# Mutating an antibody Fv against an OmpA family protein

The target, an OmpA family protein from Pseudomonadota (possibly a single domain): MRAASASDIYFDTNEATLTPKSDAALAEMAKLLSDNPDIDVYIVGHTDTVGGYDFNLDLSRRRAQAVVDALVGSHGVSADRVVPAGVGPLAPVASNATGDGQARNRRVELVER

The starting Fv, with its heavy (H:) and light (L:) chains each numbered sequentially: VH: QVQLVQSGAEVKKPGSSVKVSCKASGGSFSFSLYSWVRQAPGQGLEWMGWILPIVGTTNYAQKFQGRVIITADESSNTAYMELNSLKSEDTAVYYCAKTRDLLDFYDDEERTFAIRIWGQGTMVTVSS VL: DIVLTQTPLSLPVSLGDQASISCRSSQSLVDEDGNNLLHWYLQKPGQSPKLLIYKASNRASGVPDRFSGSGSGTDFTLKISRVEAEDLGVYFCSQALDVETITFGAGTKLELK

All structures and binding effects described here were computed, and none were measured.

## Candidate 1

H:I54F/H:F105S/H:F113L/L:L97D gave a large loss in predicted affinity against the starting design, the initial reference. In CDR-H2, H:Ile54 had rested against the target's Tyr42 and Val111, whereas phenylalanine kept only Val111. In CDR-H3, H:Ser105 merely grazed Arg61, and H:Leu113 held Tyr53 but released Leu90. L:Asp97 only brushed Tyr53. The pose shifted, and lost nonpolar contact probably contributed.

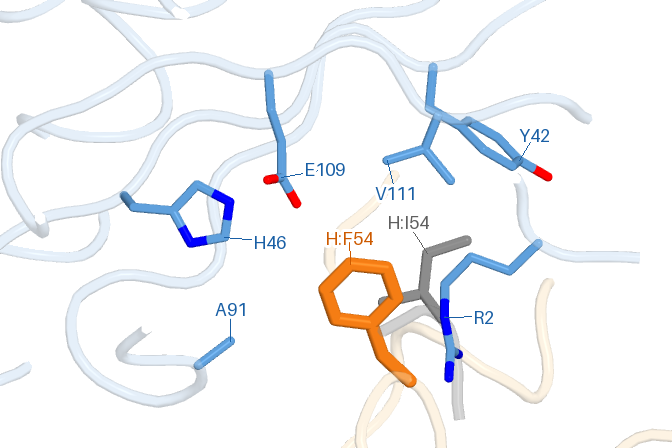
H:I54F near Tyr42 and Val111, with the old side chain gray, the new one orange and target residues blue. Here and below, any dashes link polar atoms that lie close in one sampled model; a bond that most other predictions lack is treated as absent in the text.

## Candidate 2

According to the structural model, H:F31N/H:L52Y/H:F113L/L:V99I sharply decreased binding. H:Phe31 in CDR-H1 had covered the target's Tyr42, Val44, Ala85 and Val87; the small, polar asparagine made no lasting contact. H:Tyr52 added Ala91, H:Leu113 kept its partners, and L:Ile99 traded Tyr53 for Pro89. The pose moved, perhaps reflecting the uncovered hydrophobic patch or the extra bulk at H:52.

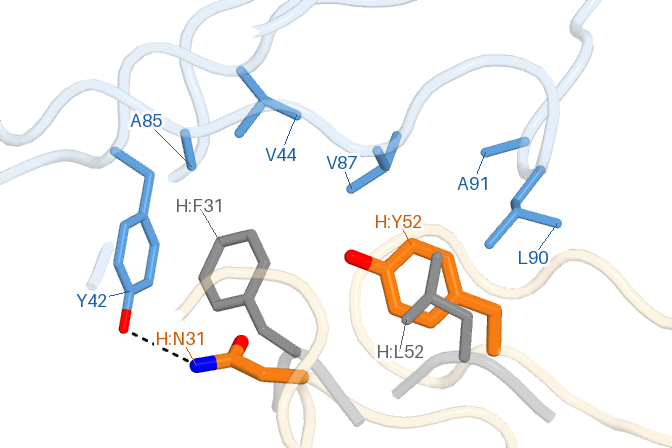
H:F31N and H:L52Y with Tyr42, Val44, Ala85, Val87 and Ala91.

## Candidate 3

The H:I54F/H:F113L/L:N35D/L:D98E variant was a weaker predicted binder than the reference. L:Asn35 in CDR-L1 had hydrogen-bonded to the target's Asp54, and aspartate replaced that bond with a likely repulsion between negative charges. H:Phe54 exchanged Tyr42 for Val44, H:Leu113 lost Leu90, and L:Glu98 made no steady contact.

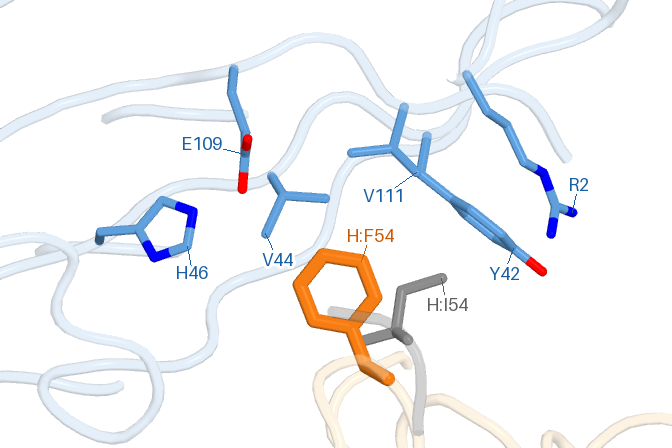
H:I54F among Tyr42, Val44 and Val111.

## Candidate 4

With H:F31L/H:L102F/L:E100F/L:I102L in place, the modelled binder appeared to outbind the reference, and it took over that role. H:Phe102 in CDR-H3 kept leucine's contacts with the target's Val87 and Leu90 and also reached the helical Leu57. In CDR-L3, L:Phe100 settled against Leu90, where glutamate had found no partner. L:Leu102 stayed out of contact. The added nonpolar burial plausibly outweighed the smaller footprint of H:Leu31, now limited to Tyr42 and Ala85, and some lost CDR-L1 backbone hydrogen bonds.

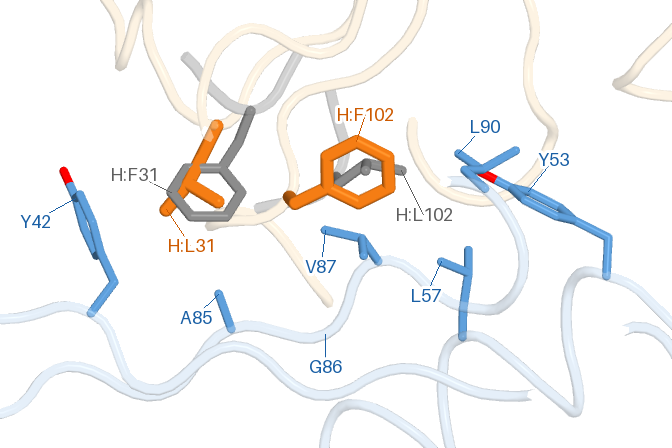
H:L102F and H:F31L with Tyr42, Leu57, Ala85, Val87 and Leu90.

## Candidate 5

The computed outcome of H:G56N/H:L103V/H:F105Y was a gain in binding, making this the new reference. The contacts did not explain it. H:Asn56 had no steady partner, H:Val103 gave up leucine's faint contacts around the target's Tyr42 and Ala85, and H:Tyr105 touched Arg61 more lightly than phenylalanine had. Nearby, H:Ile54 moved from Val111 toward Val44.

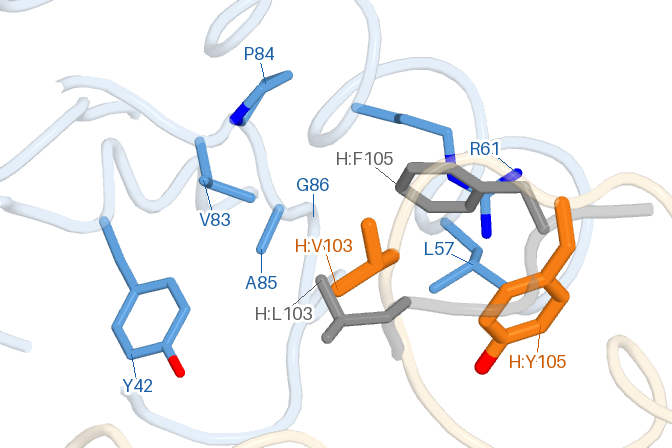
H:F105Y and H:L103V near Tyr42, Arg61 and Ala85.

## Candidate 6

H:L52F/H:V55P/H:Y105R/H:R111V brought a steep drop in predicted affinity. H:Phe52 met the target's Val87 as leucine had, and H:Pro55 leaned on Ala91, but the neighbouring H:Ile54 lost Tyr42 and Val44. Proline or the bulkier ring may have distorted CDR-H2. H:Arg105 lost touch with the like-charged Arg61, while H:Val111 only skimmed Tyr53.

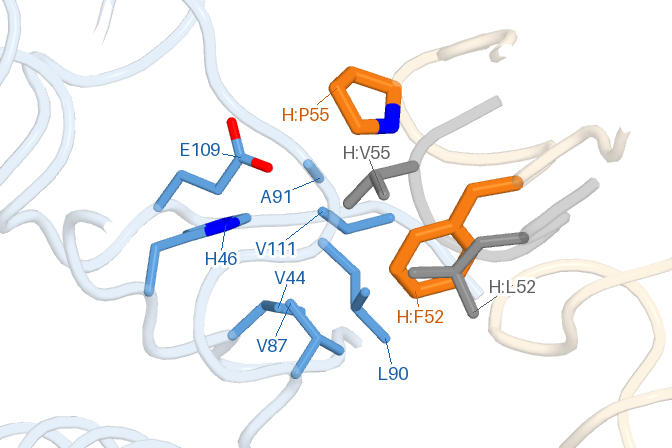
H:V55P and H:L52F beside Val44, Val87 and Ala91.

## Candidate 7

In the model, H:S30N/H:F113L/L:E32L/L:D33N left binding essentially unaffected, so the reference stood. L:Leu32 still lay against the target's Gly51 but could not hydrogen-bond to its backbone, and L:Asn33 lost aspartate's bond to the Phe55 backbone. H:Asn30 remained peripheral. H:Leu113 again released Leu90, though H:Leu52 picked it up, possibly compensating.

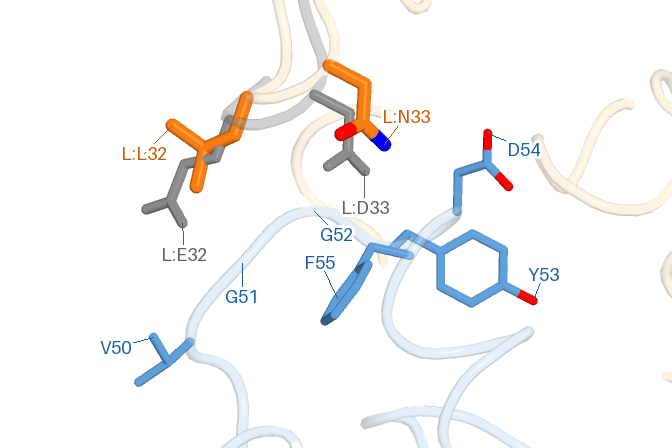
L:E32L and L:D33N along Gly51, Asp54 and Phe55.

## Candidate 8

The H:S30R/H:I54V/H:D104Q/H:Y105S variant was about level with the reference in predicted binding. Serine at H:30 had hardly reached the target's Tyr42, whereas the long arginine lay against it and hydrogen-bonded to the Glu112 backbone. The shorter H:Val54 kept Tyr42 but lost Val44, so these effects may have cancelled. H:Gln104 had no partner, and H:Ser105 stayed marginal at Arg61.

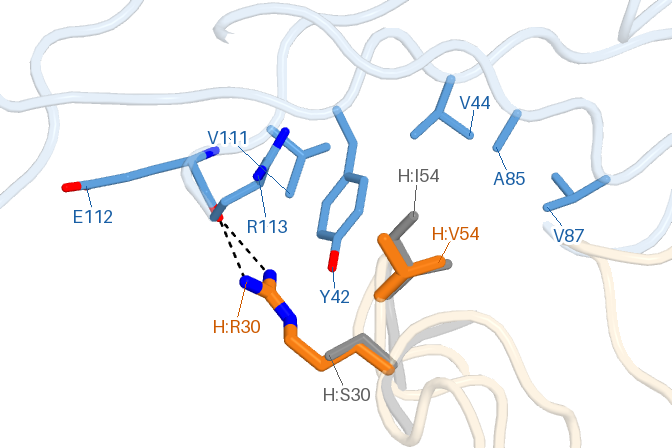
H:I54V and H:S30R near Tyr42, Val44 and Glu112.

## Candidate 9

With H:Y105P/H:Y106E/L:E32N, the modelled binder appeared to match the reference. H:Pro105 sat against the target's Arg61, and H:106 remained out of contact. L:Asn32 lost the hydrogen bond to Gly51 but lay along both Gly51 and Gly52, suggesting that this bond was dispensable.

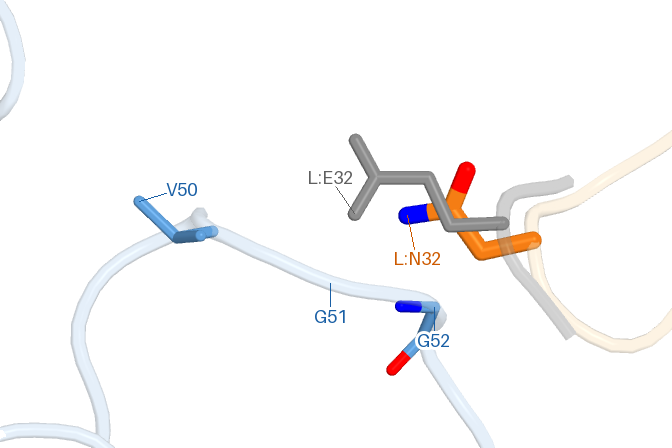
L:E32N beside Gly51 and Gly52.

## Candidate 10

The predicted outcome of H:I54V/H:D104T/L:E32S was no real change in binding. H:Val54 again held the target's Tyr42 without Val44, and H:Thr104 found no partner. L:Ser32 bonded to the backbone of Gly52 instead of Gly51; glycines leave their backbone accessible to various polar side chains.

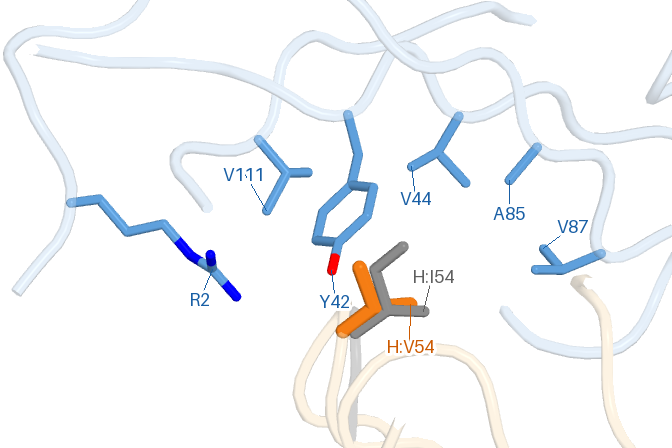
H:I54V with Tyr42 and Val44.

## Candidate 11

H:L31A/H:Y105E/L:E32T/L:N35F gave rough parity in predicted affinity. H:Ala31 lost the target's Tyr42, H:Glu105 formed no salt bridge with Arg61, and L:Phe35 gave up the hydrogen bond to Asp54. L:Thr32 bonded to the Gly52 backbone. New contacts may have offset the losses: H:Ser28 hydrogen-bonded to Tyr42, and H:Val55 met Val44 and Ala91.

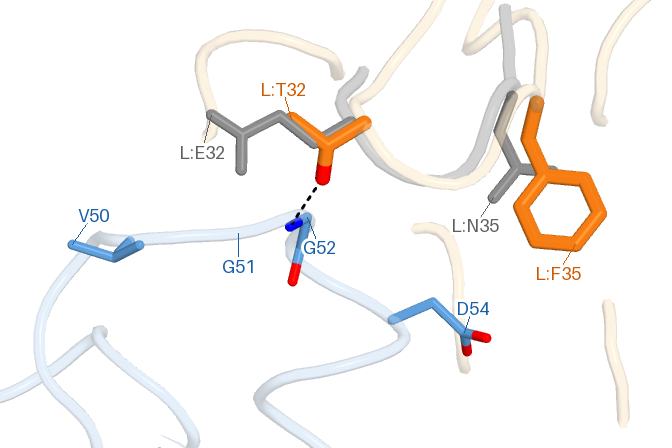
L:E32T and L:N35F near Gly51, Gly52 and Asp54.

## Candidate 12

The structural model indicated that H:W50V/H:L52V/H:T112E/H:F113L decreased binding. H:Trp50 and H:Leu52 in CDR-H2 had covered the target's Leu90 and Val87, respectively, and the shorter valines lost that packing. H:Leu113 exchanged Leu90 for Leu57, while H:Glu112 lost threonine's faint contact with Asp54. Thinner cover over Leu90 was a likely contributor.

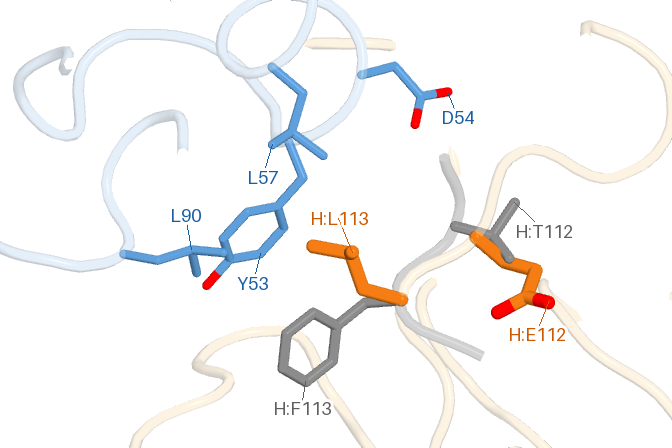
H:F113L and H:T112E around Tyr53, Asp54, Leu57 and Leu90.

## Candidate 13

The H:L33F/H:I54P/H:Y105N/H:Y106D variant was predicted to bind more weakly than the reference. H:Phe33 pressed closer to the target's Leu90 than leucine had, but H:Trp50 lost that residue and H:Phe113 lost Tyr53, suggesting crowding. H:Pro54 left Tyr42 and Val44 for Val111. Neither H:Asn105 nor H:Asp106 held a contact.

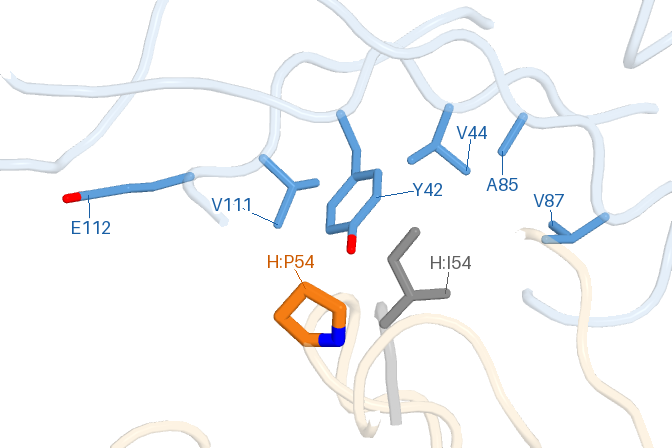
H:I54P near Tyr42, Val44 and Val111.

## Candidate 14

Carrying H:F102L/H:Y105M/H:T112L/L:E32D, the modelled binder seemed to equal the reference. Returning H:102 to leucine kept the target's Val87 but gave up Leu57 and Leu90. Closer packing of H:Met105 against Arg61 and of H:Leu112 against Tyr53 may have made up the difference. L:Asp32 preserved glutamate's interactions with Gly51.

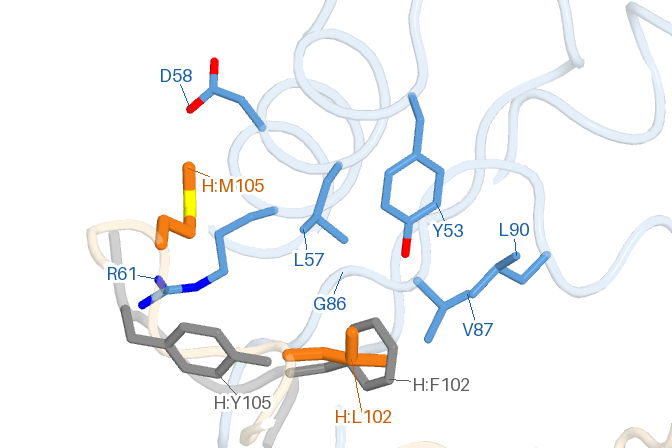
H:F102L and H:Y105M with Leu57, Arg61, Val87 and Leu90.

## Candidate 15

The computed outcome of H:S28N/H:D108E/L:L97Y/L:T101S was stronger binding, and this became the reference. H:Asp108 had sat near the target's Asp54, whereas glutamate stayed clear, perhaps easing repulsion. H:Asn28 came just within reach of Tyr42. L:Tyr97 and L:Ser101 made no steady contact, yet L:Asp31 and L:Asp33 gained hydrogen bonds to the Tyr53 backbone, possibly through an indirect adjustment of CDR-L1.

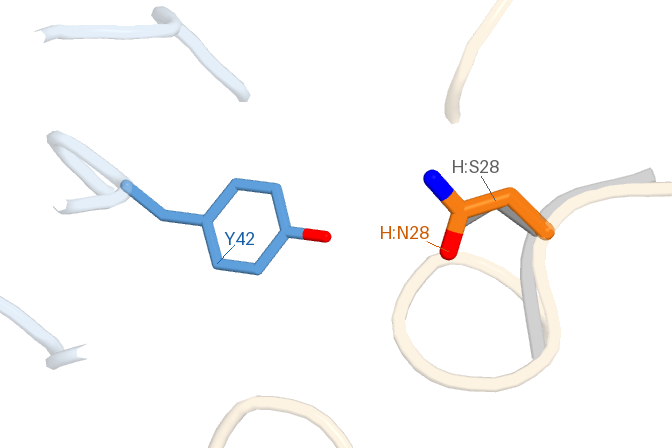
H:S28N beside Tyr42.

## The final design

Candidate 15 was the best overall, combining its own mutations with those of candidates 4 and 5. Its interface was confidently modelled, and its predicted binding far exceeded that of the start.

Final sequence: VH: QVQLVQSGAEVKKPGSSVKVSCKASGGNFSLSLYSWVRQAPGQGLEWMGWILPIVNTTNYAQKFQGRVIITADESSNTAYMELNSLKSEDTAVYYCAKTRDFVDYYDEEERTFAIRIWGQGTMVTVSS VL: DIVLTQTPLSLPVSLGDQASISCRSSQSLVDEDGNNLLHWYLQKPGQSPKLLIYKASNRASGVPDRFSGSGSGTDFTLKISRVEAEDLGVYFCSQAYDVFSLTFGAGTKLELK

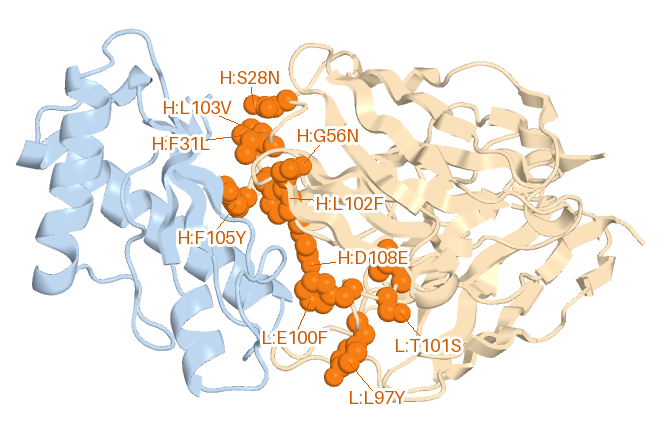
The final complex, with the target pale blue, the binder pale orange and side chains that differ from the start shown as orange spheres.

## What the target wants from a binder

Because mutations always came in groups, these preferences are inferences. Above all, the predictions favored hydrophobic cover over the target's Tyr53, Leu57, Val87 and Leu90. The aromatic H:Trp50, H:Phe102, H:Phe113 and L:Phe100 supplied it, together with H:Leu52 and L:Val99. At Tyr42 they favored a branched aliphatic residue at H:54, either isoleucine or valine, supported in the final design by H:Leu31.

The stretch from Gly51 to Phe55 suited polar partners. CDR-L1 hydrogen-bonded to its backbone, while Asp54 took a hydrogen bond from L:Asn35 and a salt bridge from L:Lys55. L:32 tolerated many side chains, as did H:105, although the final H:Tyr105 lay against Leu57 and Arg61 and bonded to the Gly86 backbone.

The predictions disfavored combinations that put an aromatic ring at H:52 or H:54, introduced proline at H:54 or H:55, shrank H:Trp50 and H:Leu52, or added negative charge at L:35 beside Asp54. Leucine at H:113 usually lost Leu90 and never appeared in a candidate with improved predicted binding.